# Shaping a nanobody against a DUF2007 protein

A phenylalanine sits on a β-strand of the target, a DUF2007 domain-containing protein from Maribacter, offering its flat, nonpolar ring to a binder. The site also takes in a lysine on the same strand and a histidine on the C-terminal helix.

Target sequence: MDSTYKKVFGGNSIVARRIELLLKDNSIEPILKDESESARLAGFGTPLPDLIQIFVHKDEEIKALALINQLHKK

Starting nanobody (VHH): DVQLVESGGGSVQAGGSLRLSCAASGKNLFINQMGWFRQAPGKEREGVAAGNFLDGSTYYADSVKGRFTVSLDNAENTVYLQMNSLKPEDTALYYCAATRVYYPDLLNLDNYDYWGQGTQVTVSS

Co-folded model of the target and the binder:
Amino acid sequence: MDSTYKKVFGGNSIVARRIELLLKDNSIEPILKDESESARLAGFGTPLPDLIQIFVHKDEEIKALALINQLHKK
Amino acid sequence: DVQLVESGGGSVQAGGSLRLSCAASGKNLFINQMGWFRQAPGKEREGVAAGNFLDGSTYYADSVKGRFTVSLDNAENTVYLQMNSLKPEDTALYYCAATRVYYPDLLNLDNYDYWGQGTQVTVSS
């Protein structure tokens, strides 16, 4: 990802989907990268770790981080 | 932009306790993870304990499990380390670290963007 886009999250797909919906509800269109695809190359029958990265345009980074911050447990 | 200030270090006898704290300050904090790392003389910096603010989960190095407790204060952007049953092997410079991004590997020092200056902990027998 070039410097125009900034990572705002990395984690499992369940939490990533929650963040994606939150950002879209606030008019931010995120880019999701599924890093688990790269892990498939091992060819093992065991479950692979679920790793999704979320990027937003740099102009939206602070708003996105603020929205994600609102998800924190008190 | 983000500054971390550690406190609570000092000298204590083996078996004693100390409590470290670290507060983040600055603009647009939005800290997602905070943790503690340490470096003893002649050794590499290693992860001790860390947590994230999303679900409050925590992770500990095996060497401190059961003796140290990390806790997070989201309202104050602050992380604490309660250190009980201290051993001479715990002697080190303890660093606070923080990042705005969640990473699954909580004790990977490469994932932390902001670091404190460190506070010395010395445990004597």

No experiment stands behind the structures or binding outcomes here; all are predictions. Numbering runs sequentially along each chain, not by an antibody scheme, and every mutation is in the nanobody.

At the start, the nanobody's first two binding loops, CDR1 and CDR2, lie along the helix, while CDR3 follows the strand around target F9.

## 1. F53L and V101Y

In CDR2, F53 rests against target H72, and in CDR3, V101 covers target K7, V8 and F9. F53L with V101Y weakens predicted binding, so the starting design stays. The mutant cannot be placed reliably on the target, and neither mutation can be singled out.

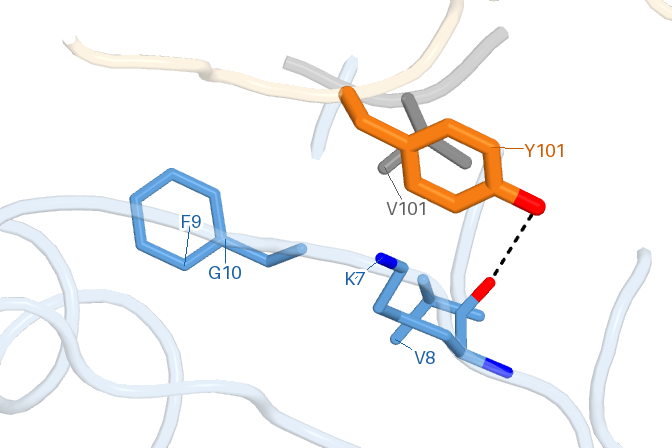
V101Y beside target K7, V8, F9 and G10, with the old side chain gray, the new one orange and target residues blue. Each close-up shows one of several predicted models, with close polar atoms joined by dashes; only those that persist from model to model count as bonds in the text.

## 2. N28S, F30I and R100Y

All three positions face the target's helix: N28 touches its I62, F30 its L65, A66 and N69, and R100 its L65. This mutant is predicted to bind more weakly than the starting design and is dropped. No dependable structure shows why.

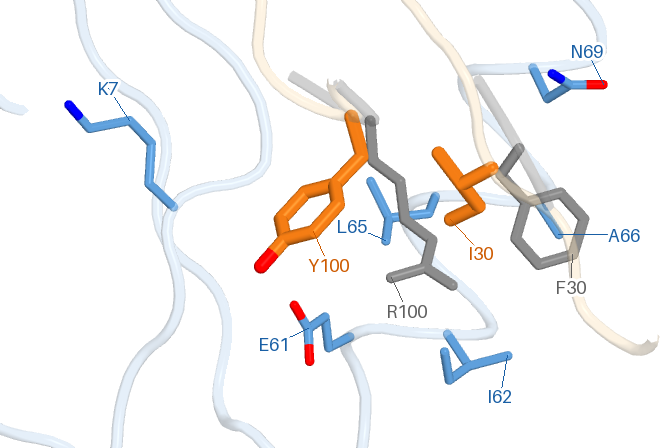
F30I and R100Y, overlaid on the earlier pose, near target I62, L65, A66 and N69.

## 3. F30L, F53H and L54F

F30 lies against target L65, A66 and N69, F53 against target H72, and L54 against target L71 and H72. Set against the starting design, the mutant is a stronger predicted binder and becomes the best design so far.

L30 meets target I62 and A66, while H53 only grazes target H72. F54 reaches target F9, V15 and H72, with a backbone hydrogen bond to the last. Elsewhere, nanobody Y103 gains contacts with target G10 and L51 and a hydrogen bond to target Q53, while nanobody N32 loses its hydrogen bond to target H72. The larger ring at 54 may help by bridging strand and helices, though its contribution is not isolated.

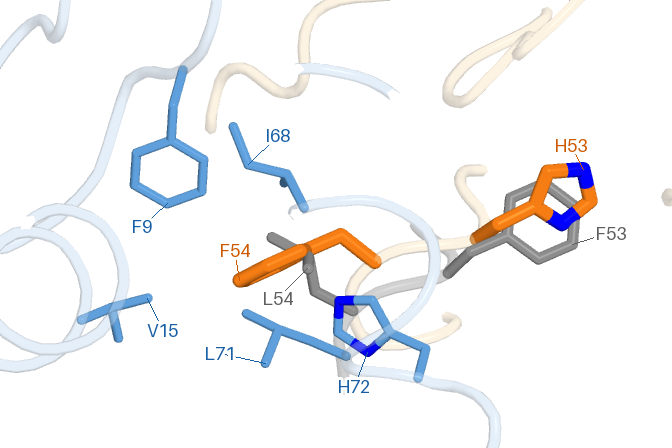
L54F and F53H among target F9, V15, L71 and H72.

## 4. N28W

The small, polar N28 of CDR1 touches target I62. Versus the best design so far, N28W is expected to be much the weaker binder. Its placement is uncertain, but tryptophan may be too bulky this close to the helix.

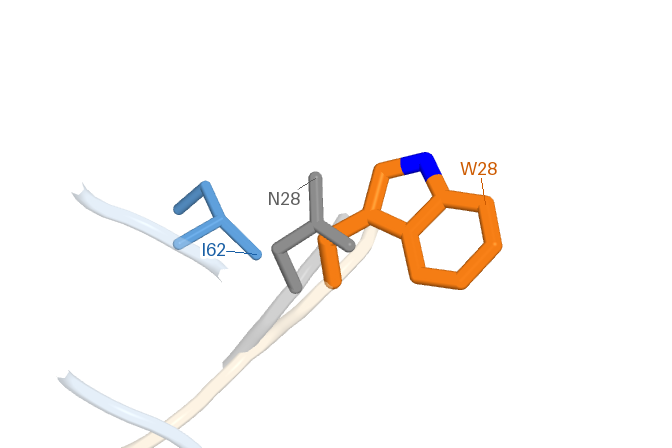
N28W, overlaid on the earlier pose, beside target I62.

## 5. N52M, H53F and F54L

In CDR2, N52 has no steady partner, H53 brushes target H72, and F54 spans target F9, V15 and H72. With these mutations applied, modelled binding is greatly reduced, and no trustworthy complex emerges. Returning 53 and 54 to their starting residues may undo useful packing, although N52M could also be responsible.

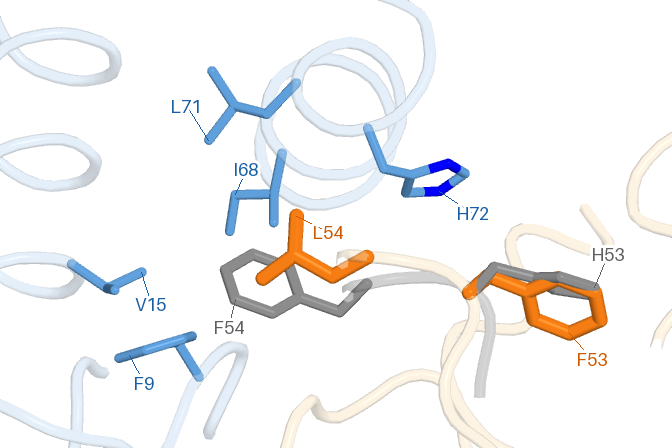
F54L and H53F near target F9, V15, L71 and H72.

## 6. F54Y, R100S and Y102M

F54 and Y102 both contact target F9, Y102 also forms a backbone-to-backbone hydrogen bond with target G10, and R100 leans on target L65. The three mutations sharply weaken predicted binding. Both contacts with target F9 may suffer, but there is no reliable structure to confirm it.

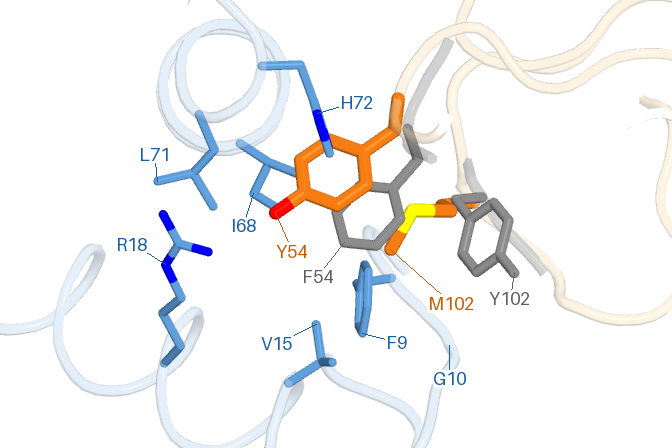
F54Y and Y102M, overlaid on the earlier pose, near target F9, G10, V15 and H72.

## 7. Y103D

In CDR3, Y103 touches target K7, G10, L51 and Q53, hydrogen bonding to the last. The Y103D mutant is predicted to bind more strongly than the best design so far, and replaces it.

D103 keeps only target K7 as a partner, but now forms a salt bridge with it. Pairing a carboxylate with the lysine's positive charge apparently outweighs the ring's broader contact.

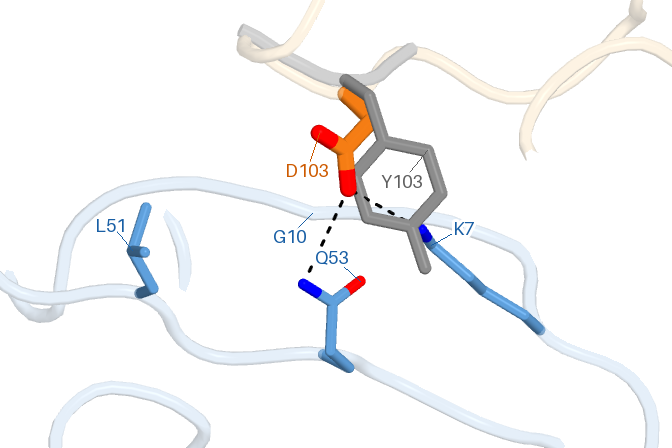
Y103D among target K7, G10, L51 and Q53.

## 8. R100W and Y102I

R100 contacts target L65, and Y102 lies over target F9 and G10. Set against the best design so far, the mutant is a far weaker predicted binder, with no well-defined position on the target. Added bulk at 100 or the loss of tyrosine at 102 could each be the cause.

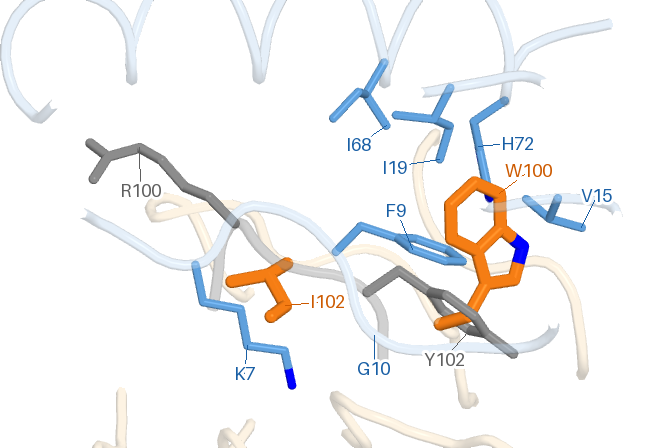
Y102I and R100W with target K7, F9, G10 and V15.

## 9. D103R

D103 holds the salt bridge to target K7. Versus the best design so far, D103R is expected to be much the weaker binder. Its contacts cannot be assigned, but reversing the charge presumably turns attraction to the lysine into repulsion.

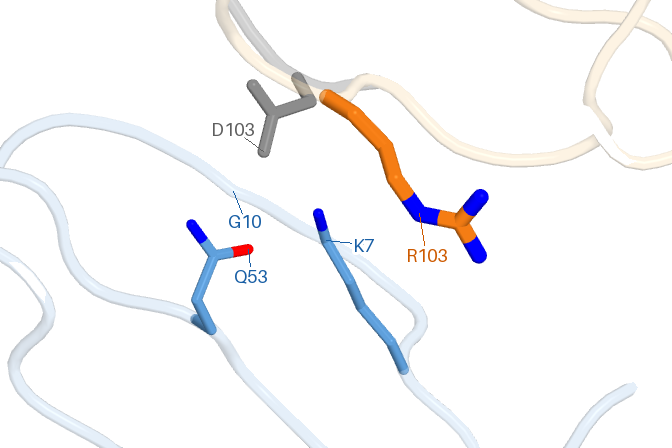
D103R, overlaid on the earlier pose, near target K7, G10 and Q53.

## 10. F54R and Y102F

F54 sits against target F9, V15 and H72, and Y102 against target F9 and G10. With both mutations applied, computed binding is greatly reduced, and the complex is uncertain. Arginine plausibly suits the largely nonpolar patch poorly, though the missing hydroxyl at 102 may matter too.

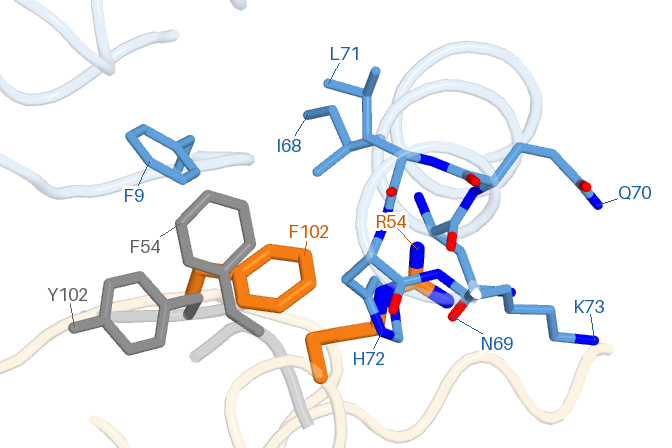
F54R and Y102F, overlaid on the earlier pose, near target F9 and I68 to K73.

## 11. Y102R

Y102 covers target F9 and G10 and pairs its backbone with that glycine's. Y102R sharply weakens predicted binding.

R102 keeps the backbone hydrogen bond and still touches target F9, but no longer nestles against target G10. Since the backbone pairing survives, the tyrosine side chain itself probably matters: a flexible, charged chain may fit this surface less well.

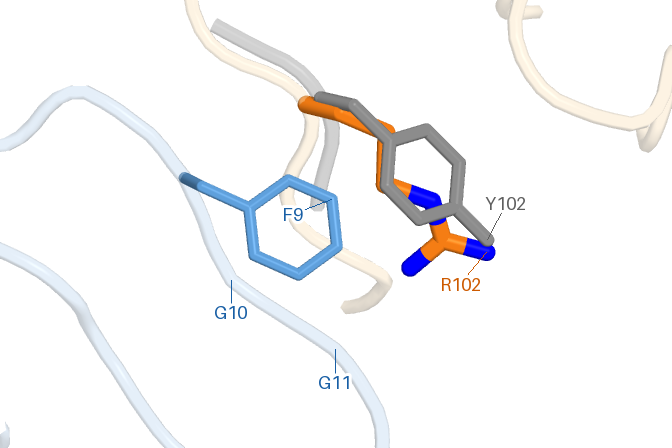
Y102R beside target F9, G10 and G11.

## 12. N32D

In the best design so far, N32 of CDR1 makes no lasting target contact. The N32D mutant is predicted to bind far more weakly and cannot be positioned with confidence. The mutation adds a negative charge with little change in shape, but the contacts do not explain the loss.

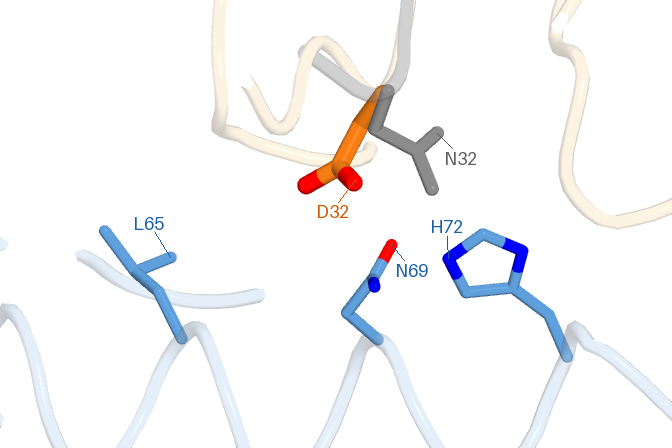
N32D, overlaid on the earlier pose, near target L65, N69 and H72.

## 13. L30F and R100L

L30 now rests on target L65, A66 and N69, and R100 shares target L65. Set against the best design so far, the mutant is a far weaker predicted binder. Packing around that leucine may be disturbed, but no dependable structure is available to check.

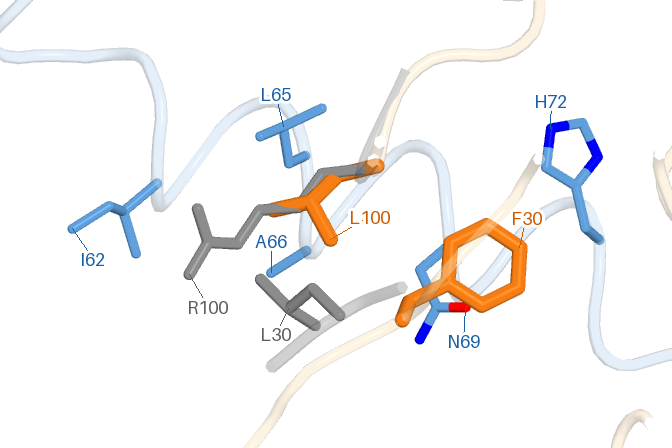
L30F and R100L along target I62, L65, A66 and N69.

## 14. H53Y and F54L

H53 skims target H72, while F54 engages target F9, V15 and H72. Versus the best design so far, this mutant is expected to be the weaker binder.

Y53 makes fuller contact with target H72, but L54 scarcely reaches the phenylalanine's partners. Looser packing at 54 may cost more than the tyrosine returns.

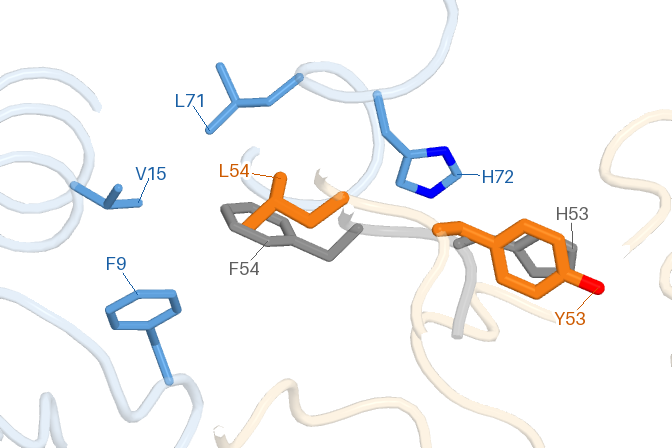
F54L and H53Y beside target F9, V15, L71 and H72.

## 15. H53D and F54H

Again, H53 lightly touches target H72, and F54 bridges target F9, V15 and H72. With these mutations applied, modelled binding is reduced.

D53 only grazes target N69 and H72. H54 contacts target F9 and H72 and hydrogen bonds to the latter, but misses target V15. The polar ring's new bond may not repay the lost nonpolar contact, although H53D could contribute.

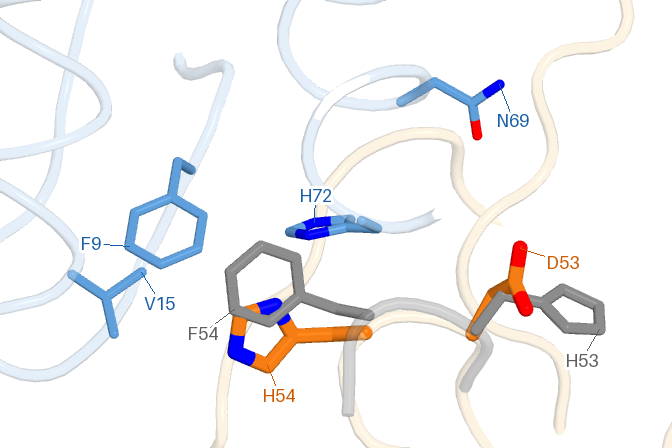
F54H and H53D near target F9, V15, N69 and H72.

## 16. Q33M and D103E

Q33 in CDR1 has no steady target contact, and D103 pairs with target K7. Q33M with D103E improves predicted binding, and both are carried forward.

M33 also lacks a steady partner. E103 keeps the salt bridge, touches target G10 and hydrogen bonds to target Q53. Its extra methylene seems to recover some of the earlier tyrosine's reach while retaining the charge, though an indirect benefit from M33 is possible.

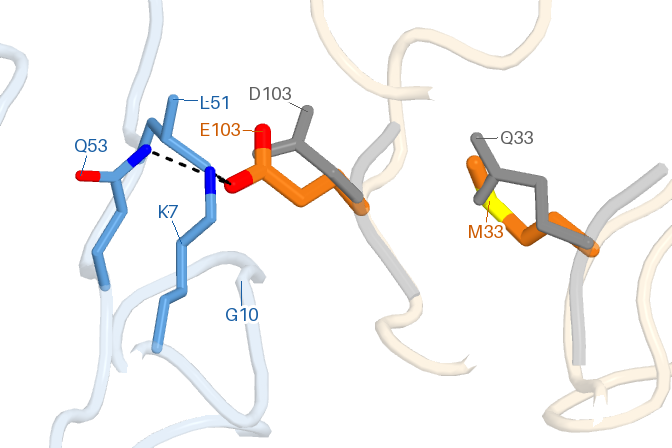
D103E and Q33M, with target K7, G10, L51 and Q53.

## 17. L30M and E103G

L30 lies on target L65, A66 and N69, and E103 engages target K7, G10 and Q53. This mutant is predicted to bind far more weakly than the best design so far.

M30 keeps the helix contacts and adds target I62, whereas G103 merely brushes target G10. Losing the salt bridge and hydrogen bond is the likelier cause, and glycine may also loosen the loop.

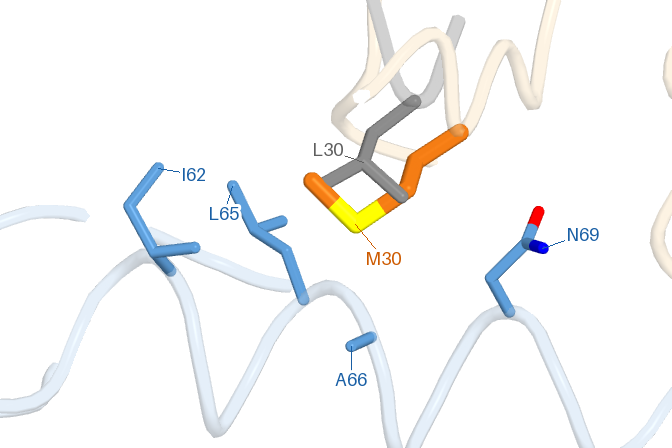
L30M against target I62, L65, A66 and N69.

## 18. N111H

N111 in CDR3 makes only glancing contact with target K7. Set against the best design so far, N111H is a roughly equivalent predicted binder and is not kept. H111 has no steady partner, suggesting that the glancing contact adds little.

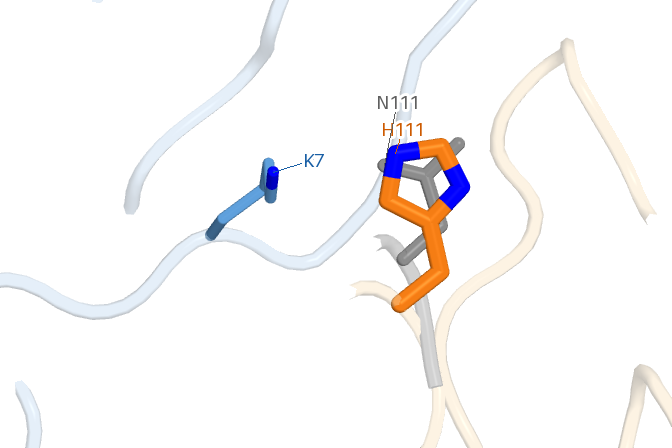
N111H near target K7.

## What the target wants

The best design overall is mutant 16, carrying F30L, Q33M, F53H, L54F and Y103E relative to the start. It is predicted to bind far better than the starting nanobody, with moderate confidence in the modelled interface.

Final sequence: DVQLVESGGGSVQAGGSLRLSCAASGKNLLINMMGWFRQAPGKEREGVAAGNHFDGSTYYADSVKGRFTVSLDNAENTVYLQMNSLKPEDTALYYCAATRVYEPDLLNLDNYDYWGQGTQVTVSS

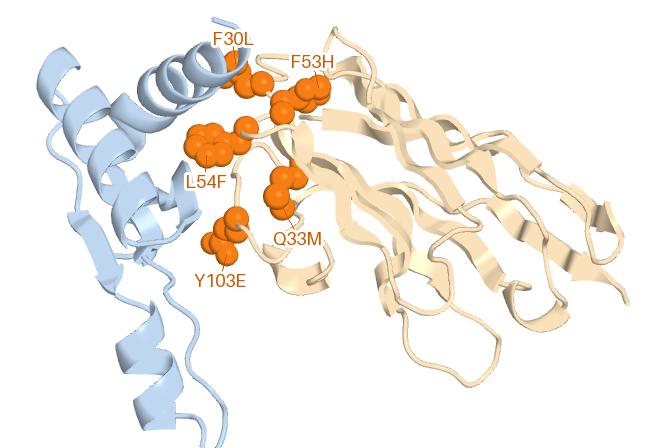
The final complex, with the target pale blue, the nanobody pale orange and side chains that differ from the start as orange spheres.

The predictions favor an acidic side chain at nanobody position 103, facing target K7, where glutamate also reaches target Q53. Around target F9, they favor tyrosine at 102, whose backbone pairs with target G10, and phenylalanine at 54, which also covers target V15. Single mutations support the charge at 103 and the tyrosine at 102, while the case for 54 rests on combined ones. Nanobody V101 and P104 complete the contact along the strand.

Along the helix, the favored nanobody has N28, L30, H53 and R100, and its framework E76 forms a salt bridge with target K73. Positions 30, 53 and 100 never change alone, so their preferences are tentative.

The predictions argue against arginine at 102 or 103, tryptophan at 28 and aspartate at 32. Less directly, they disfavor glycine at 103, smaller or more polar residues at 54, and replacing R100.